# Nanobody variants against a DUF488 domain-containing protein

The nanobody covered a largely basic surface of a DUF488 domain-containing protein, formed by a loop bearing leucine, tryptophan and arginine side chains and by nearby helices. All structures and rankings here came from computation, and no affinity was measured.

Target sequence: MSEIRIKRVYDAPAGDDGYRVLVDRLWPRGISKERAVLDDWWKDIAPSPELRKWFGHEPERFAEFAEKYRAELSTGTAAPARMRDAAAHLGAGENVTLLYGAKDPKFNQAYVLRDWMGANMTKA

Starting nanobody: EVQLVESGGGLVQPGRSLTLSCAASGFTVDDYNMGWYRQAPGKQRELVAAIDDTGPSYADSVKGRFTISRDNAKNSIYLQMNSLRPEDTALYYCAADYGDDPEGYWGQGTQVTVSS

Predicted starting complex, target first:
């Protein structure tokens, strides 16, 4: 069954990654486009610059960061198109892998995005 | 093709100012953490200033004297260097923020010499 996954952009591509999409606003440090092997770059779904600056990678702020980011996803204009893109690939039997640069495997925006997308696809 | 071209270096007296420019092609500066690095003879390359979509940051040694800026329309970044000191003498590089990664994009460098 196809699913939405998250993966560090620095980890080696795998055959079952499916549709590989970067969800950072800025290009990740220390990796070339050839090594990243992206299918797409969803810059517009990343947290706003203001939210990223406020968060500052402070773990104690993560819960509030996640709530604010979900609000941006729910009220912004970028998420509907990206949800349609993901649904098309999942419907064709292809996994969707959200790629991110952050070192923390849980306290990062891709983790929040995957859960938000999963919750909002089942509501539709 | 990716290219970074620095300009604006030169010989100046202590206390004077210079503006460095870096024109980029082959990528959009707004998508990257851009930076100015410098390397003095016999020293390791060091980050001087960086800028991304959240704003600028600076090494402690240049805070209050140097200002990095970005002009997206010209796909360029700049370094305004005020109150220059002999210690600022170095080869200055513009870079897309690949750091020390050999796959990073770097310019050829522009020499700044601060001497009486």

Numbering is sequential along each chain rather than by an antibody scheme, and residues belong to the binder unless marked as the target's. Initially, CDR1 lay against target Trp27, Trp41 and Lys43, CDR2 against target Leu26 and the helix carrying target Arg52, and CDR3 along the target segment from Trp27 to Arg35. Each variant was made from, and compared with, the best design so far, called the template.

## D53N, T54Q, Y98V and E103D

Asp53 and Glu103 formed salt bridges with target Arg52 and Arg35, respectively. Thr54 touched target Pro49 and Lys53, and Tyr98 rested on target Trp27. The variant ranked lower. Asn53 kept only a contact with target Leu26, Gln54 grazed the surface, and Val98 and Asp103 had no stable partners. Lost charge pairing and aromatic packing may both have contributed.

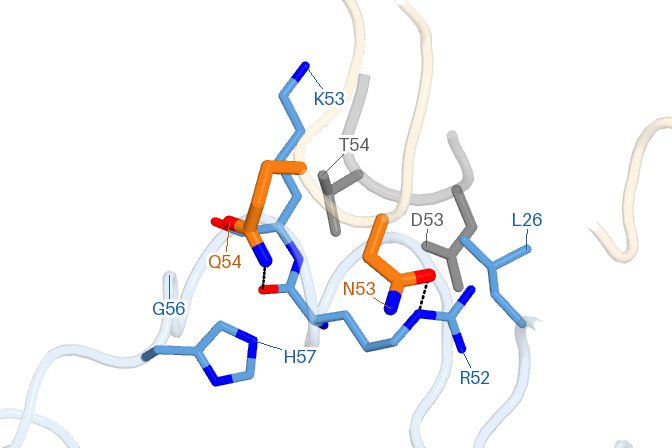
D53N and T54Q near target Leu26, Arg52 and Lys53, with the old binder laid onto the new pose (old side chains gray, new ones orange, target residues blue). These views use one predicted model apiece and draw its polar contacts as dashes; the discussion ignores those that don't recur across predictions.

## T54I, D97E, D101N and E103W

Thr54 met target Pro49 and Lys53, Asp97 paired with target Arg29, Asp101 touched target Gly30, and Glu103 engaged target Ser32 and Arg35. This combination came out ahead in the prediction and became the template. Ile54 added packing against target Arg52 and Glu97 kept the salt bridge, while Asn101 and Trp103 made little contact. Gly99 gained a backbone hydrogen bond with target Ile31, and Asp100 gained hydrogen bonds with target Ser32. CDR3 may have settled more closely, but no single mutation could be credited.

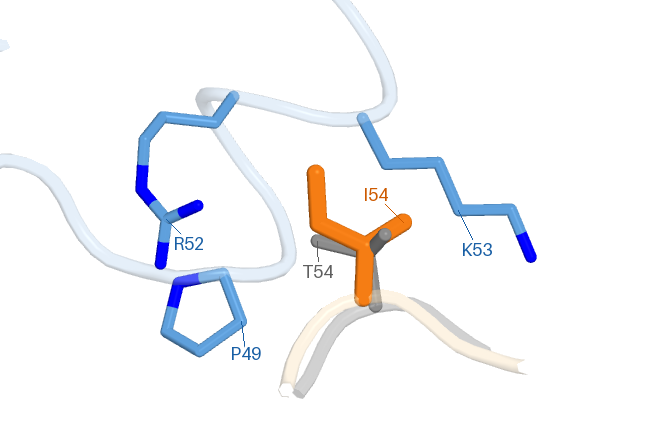
T54I beside target Pro49, Arg52 and Lys53.

## Y32L, N33E, I54D and E97W

Tyr32 lay on target Trp27, Asn33 brushed target Leu26 and Arg29, Ile54 sat on the target helix, and Glu97 paired with target Arg29. The mutations were computed to be strongly unfavorable. No reliable pose emerged, perhaps because aromatic packing, aliphatic packing and a salt bridge were disturbed together.

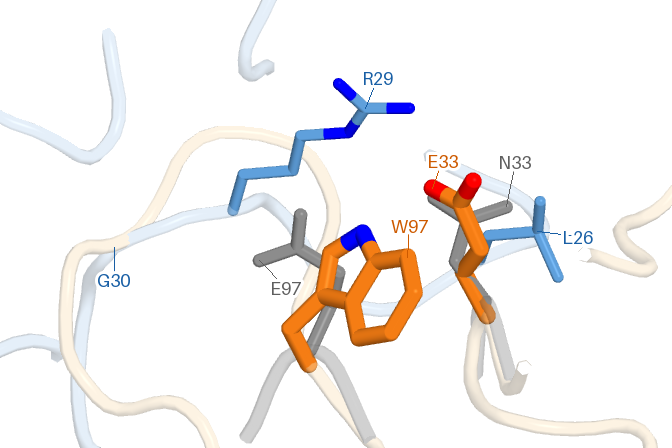
E97W and N33E laid onto the earlier pose, near target Leu26, Arg29 and Gly30.

## N33R

Asn33, in CDR1, made only glancing contact with target Leu26 and Arg29. Arginine was expected to help and was carried forward. It sat close to the like charge of target Arg29, normally a repulsive arrangement, so the contacts did not explain the gain.

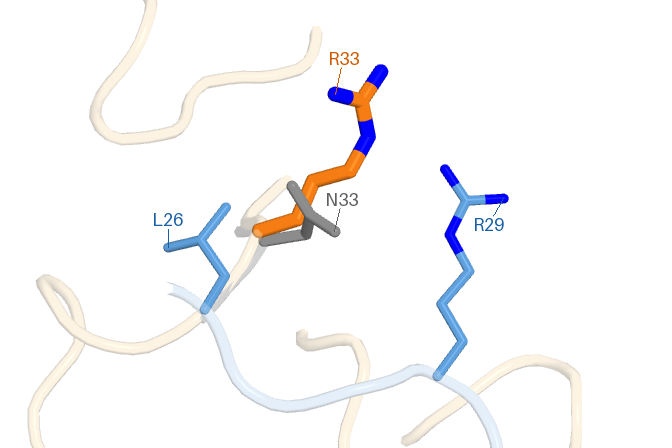
N33R beside target Leu26 and Arg29.

## D53G, Y98F, G99D and D100N

Asp53 now bridged target Arg25 and Arg52. In CDR3, Tyr98 touched target Trp27 and Lys33, Gly99 bonded to the backbone of target Ile31, and Asp100 engaged target Ser32 and Arg35. The variant ranked far lower and could not be placed with confidence. Removing two arginine-paired carboxylates and a flexible glycine was a plausible cause.

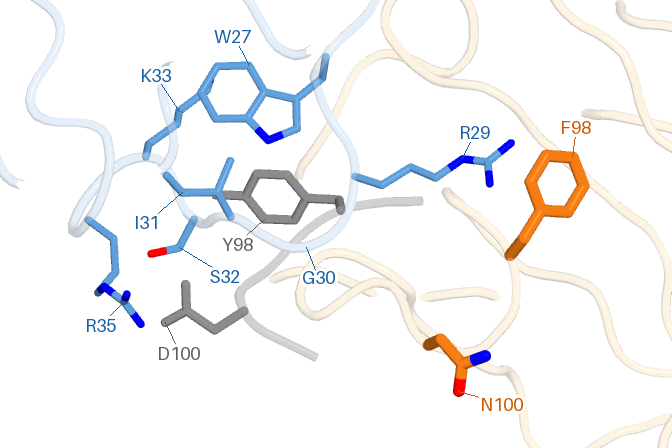
D100N and Y98F laid onto the earlier pose, near target Trp27, Ser32, Lys33 and Arg35.

## I54G

Ile54, in CDR2, rested against target Pro49, Arg52 and Lys53. Glycine came out behind in the prediction. Only a faint contact with target Lys53 remained, suggesting that isoleucine had usefully covered the proline ring and the nonpolar stems of the basic side chains.

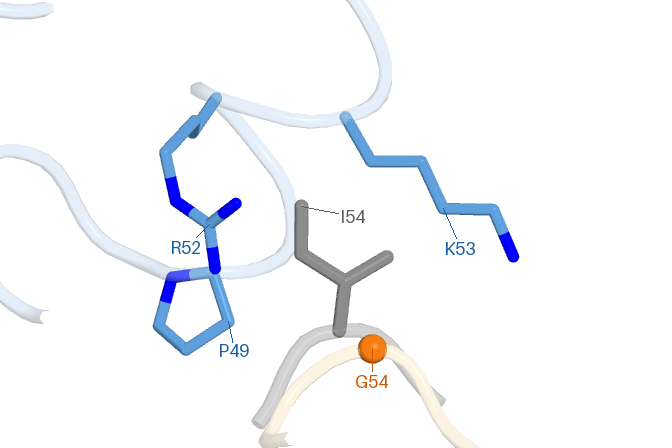
I54G beside target Pro49, Arg52 and Lys53.

## Y32W, D52V, D53W and D100R

Tyr32 touched target Trp27, Asp52 touched target Leu26, and Asp53 and Asp100 paired with target arginines. These mutations were expected to hurt considerably. The pose was uncertain, but replacing three acids, one with a positive charge, probably suited this basic surface poorly, as may the added bulk.

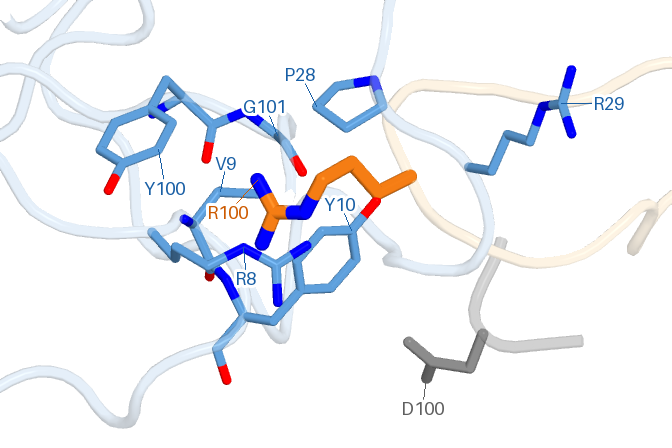
D100R laid onto the earlier pose, with target residues including Tyr10, Pro28 and Arg29.

## D52W

Asp52, in CDR2, lay against target Leu26. Tryptophan here ranked far lower and left no dependable model of the complex. The large indole may not have fitted, although loss of the negative charge could also have mattered.

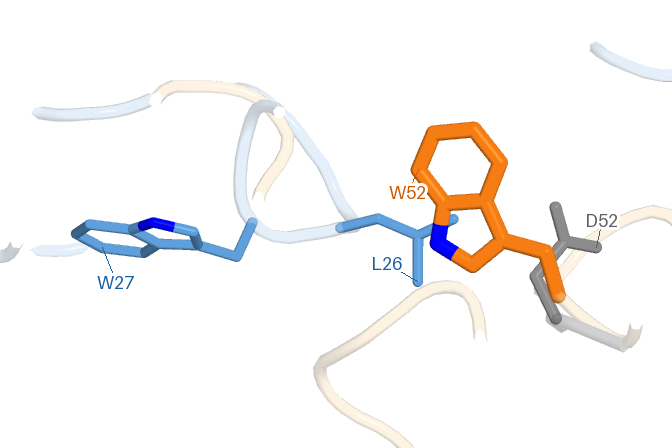
D52W laid onto the earlier pose, near target Leu26 and Trp27.

## I54Y

Tyrosine replaced the isoleucine that covered target Pro49, Arg52 and Lys53. The change was computed to be highly unfavorable. Tyr54 contacted target Leu26, Pro49 and Arg52, but neighboring Asp53 lost its salt bridge with target Arg52. The ring apparently found room at the expense of that pair.

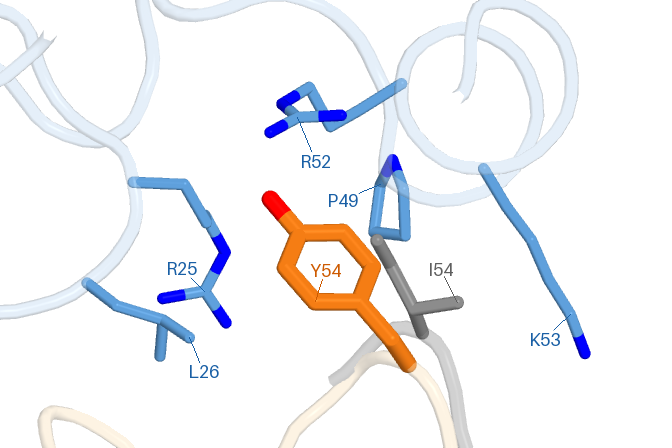
I54Y among target Arg25, Leu26, Pro49, Arg52 and Lys53.

## Y32E

The ring of Tyr32, in CDR1, lay against target Trp27. Glutamate came out far behind in the prediction, with no trustworthy pose. Even on a basic surface, a carboxylate was probably a poor substitute for an aromatic partner to tryptophan.

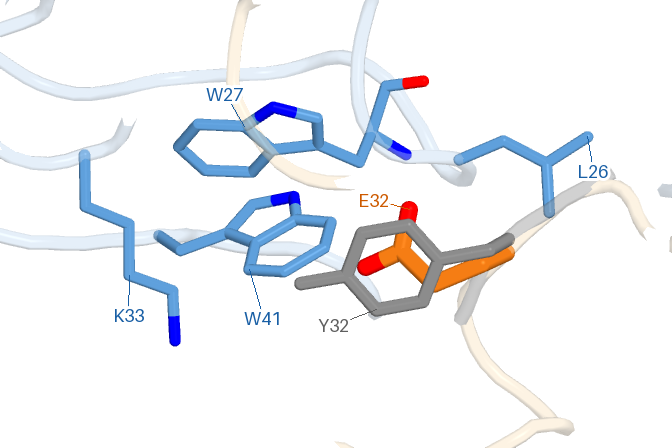
Y32E laid onto the earlier pose, near target Leu26, Trp27, Lys33 and Trp41.

## I54D

Aspartate replaced Ile54, which touched target Pro49, Arg52 and Lys53. The variant ranked much lower. Asp54 formed a salt bridge with target Arg52, and Asp30 gained a backbone hydrogen bond with target Arg25. These seemingly did not repay the lost nonpolar packing and the cost of stripping water from a carboxylate.

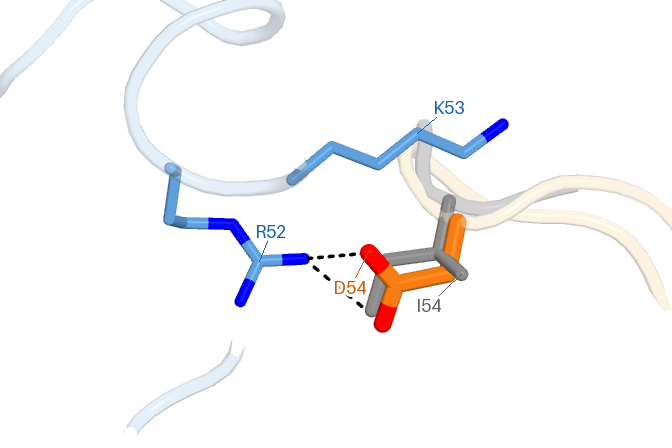
I54D near target Arg52 and Lys53, with the old binder laid onto the new pose.

## E97D

Glu97, in CDR3, lay against target Arg29 and formed a salt bridge with it. Returning to the starting aspartate was computed to be favorable, and this variant became the template. Asp97 kept both interactions, while Pro102 gained contact with the same arginine. The shorter acid may have drawn the loop closer around it.

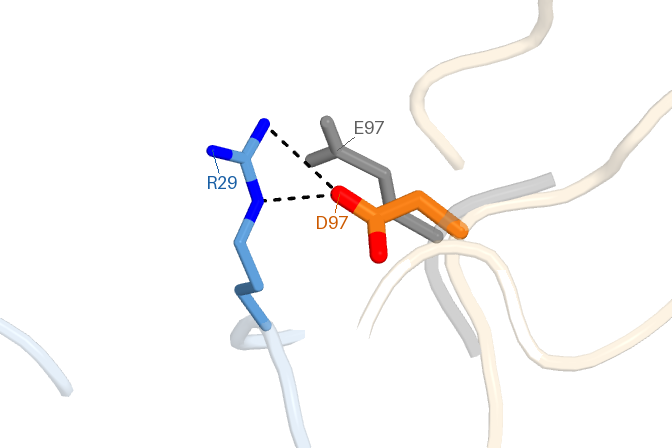
E97D beside target Arg29.

## G99F

Gly99 shared a backbone hydrogen bond with target Ile31. Phenylalanine was expected to hurt substantially. It made no lasting contact, Asp100 lost its bond to the backbone of target Ser32, and Pro102 left target Arg29. Glycine's small size or flexibility probably allowed the two backbones to meet.

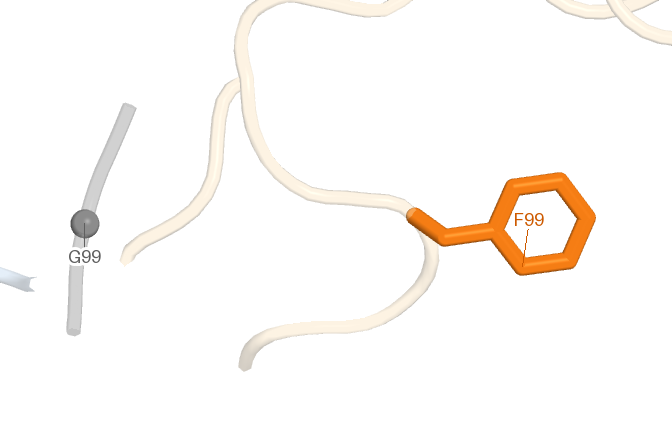
G99F with the old binder laid onto the new pose and no target residue close enough to draw.

## D31T, I54Q, G99Y and N101H

Asp31 paired with target Arg25 and Lys43, touched target Trp41 and bonded to the backbone of target Trp27. Ile54 met target Arg52 and Lys53, Gly99 bonded to target Ile31, and Asn101 skimmed target Gly30. The variant ranked far lower, and its placement was unresolved. Loss of the CDR1 acid and another ring at position 99 were both possible causes.

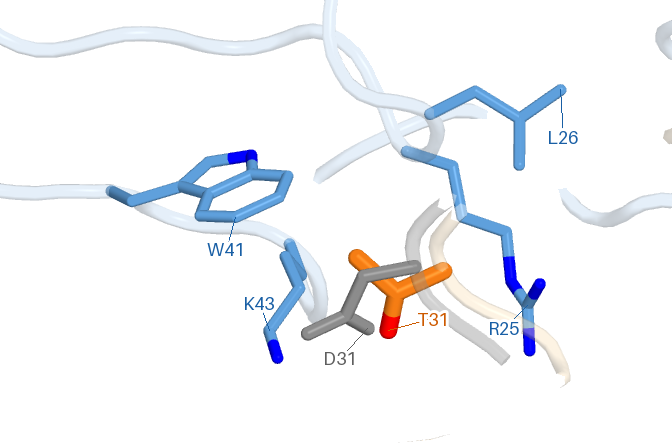
D31T near target Arg25, Leu26, Trp41 and Lys43.

## D31E, Y32N, D52K and D97Q

Asp31 paired with target Arg25 and Lys43, and Asp97 with target Arg29, while Tyr32 and Asp52 touched target Trp27 and Leu26, respectively. The set was computed to be very unfavorable and gave no convincing pose. A more positive binder lacking the Tyr32 ring likely matched the site less well.

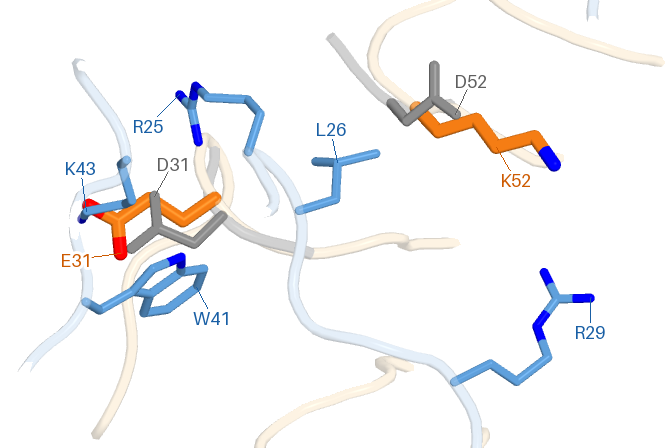
D31E and D52K laid onto the earlier pose, near target Arg25, Leu26, Arg29 and Lys43.

## W103E

Trp103, in CDR3, had no persistent partner on the target. Restoring the starting glutamate came out behind in the prediction. Glu103 also lacked a partner, but Asp100 lost a hydrogen bond with target Ser32 and Pro102 lost contact with target Arg29. Tryptophan may therefore have acted indirectly, by supporting the loop's shape.

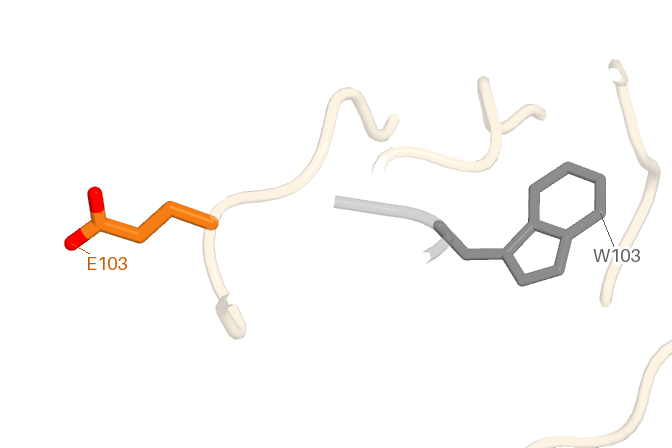
W103E with the old binder laid onto the new pose and no target residue near enough to show.

## D30S, I54V, Y98F and N101D

Asp30 paired with target Arg25, Ile54 met target Arg52 and Lys53, and Asn101 brushed target Gly30. Tyr98 touched target Trp27, Ser32 and Lys33, hydrogen bonding to the lysine's backbone. The variant ranked lower. Val54 still lay on the helix, but Phe98 retained only target Trp27, and neither Ser30 nor Asp53 formed a salt bridge with target Arg25. These polar losses may have shared responsibility.

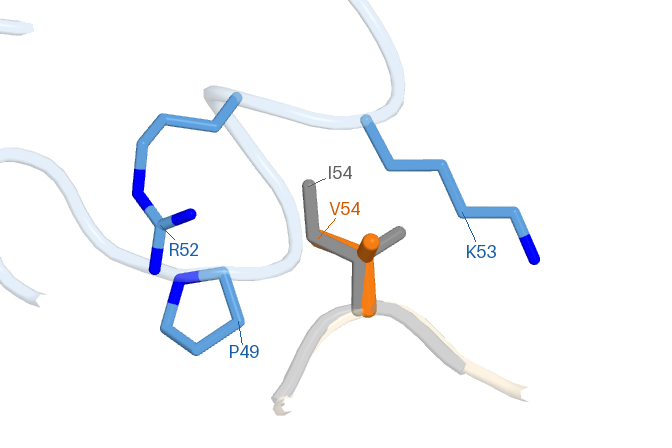
I54V beside target Pro49, Arg52 and Lys53.

## D30N, D52E, I54D and P102L

Asp30 paired with target Arg25, Asp52 touched target Leu26, Ile54 lay on the target helix, and Pro102 met target Arg29. Together the mutations were expected to hurt greatly. Asn30 made a backbone hydrogen bond in place of the salt bridge, Glu52 scarcely reached target Leu26, Asp54 touched only target Lys53, and Leu102 preserved the proline's contact. Asp53 lost its salt bridges with target Arg25 and Arg52, suggesting that CDR2 had been unseated.

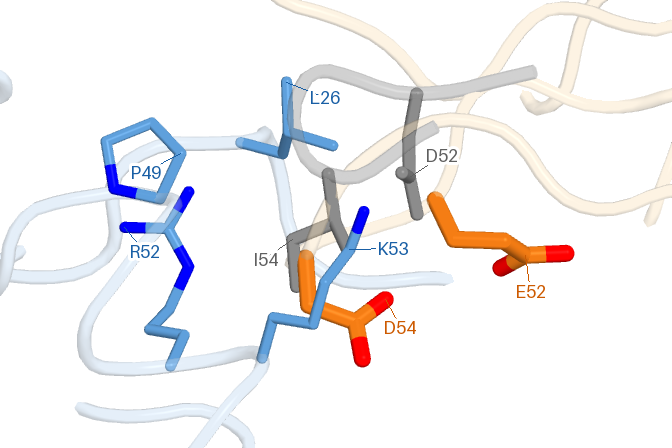
I54D and D52E near target Leu26, Pro49, Arg52 and Lys53.

## I54S, G55I, Y98G and N101D

Ile54 contacted target Arg52 and Lys53, Gly55 had no regular partner, Tyr98 covered target Trp27, Ser32 and Lys33, and Asn101 grazed target Gly30. The variant came out far behind in the prediction. Ile55 reached target Lys53, but Ser54 disengaged, Gly98 hardly met target Trp27, and Asp52 left target Leu26. The new contact probably could not offset so much lost packing.

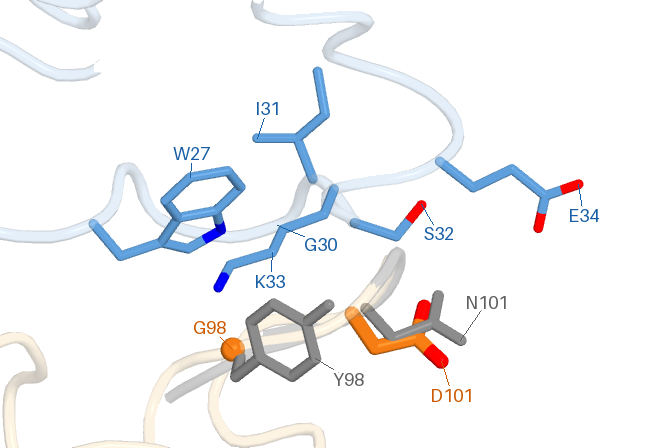
Y98G and N101D near target Trp27, Gly30, Ser32 and Lys33.

## Final design: N33R, T54I, D101N and E103W

The best design was the template obtained with E97D, which ranked far higher than the starting nanobody and had a confidently predicted interface.

Final sequence: EVQLVESGGGLVQPGRSLTLSCAASGFTVDDYRMGWYRQAPGKQRELVAAIDDIGPSYADSVKGRFTISRDNAKNSIYLQMNSLRPEDTALYYCAADYGDNPWGYWGQGTQVTVSS

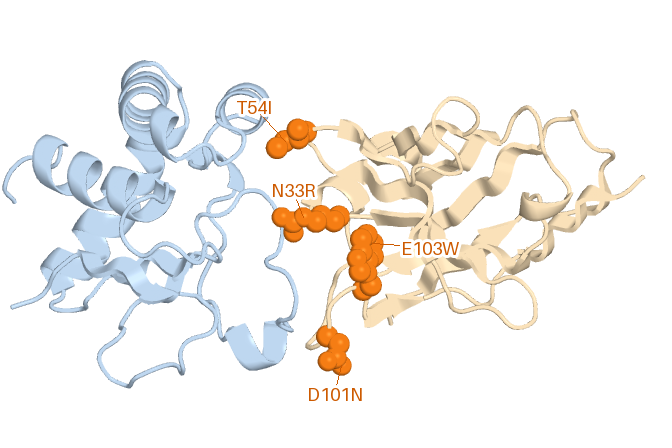
The final complex, with the target pale blue, the binder pale orange and side chains that differ from the start as orange spheres.

The predictions favored designs with acids facing the target's basic residues: Asp30, Asp31 and Asp53 around target Arg25, Lys43 and Arg52, Asp100 at target Arg35, and aspartate rather than glutamate at position 97 against target Arg29. They also favored Tyr32 and Tyr98 against target Trp27, a compact Asp52 at target Leu26, a medium-sized nonpolar side chain such as Ile54 on the target helix, and Gly99 where the backbones met. Support for Asp30, Asp31, Asp53, Tyr98 and Asp100 came only from contacts and combined mutations, whereas Arg33 and Trp103 were preferred in single comparisons without a clear explanation from their own contacts.

The predictions argued against bulky rings at positions 52, 54 and 99, removal of the side chain at 54, and acids at 32 or 54. Even on this basic surface, negative charge was disfavored where it replaced aromatic or aliphatic packing.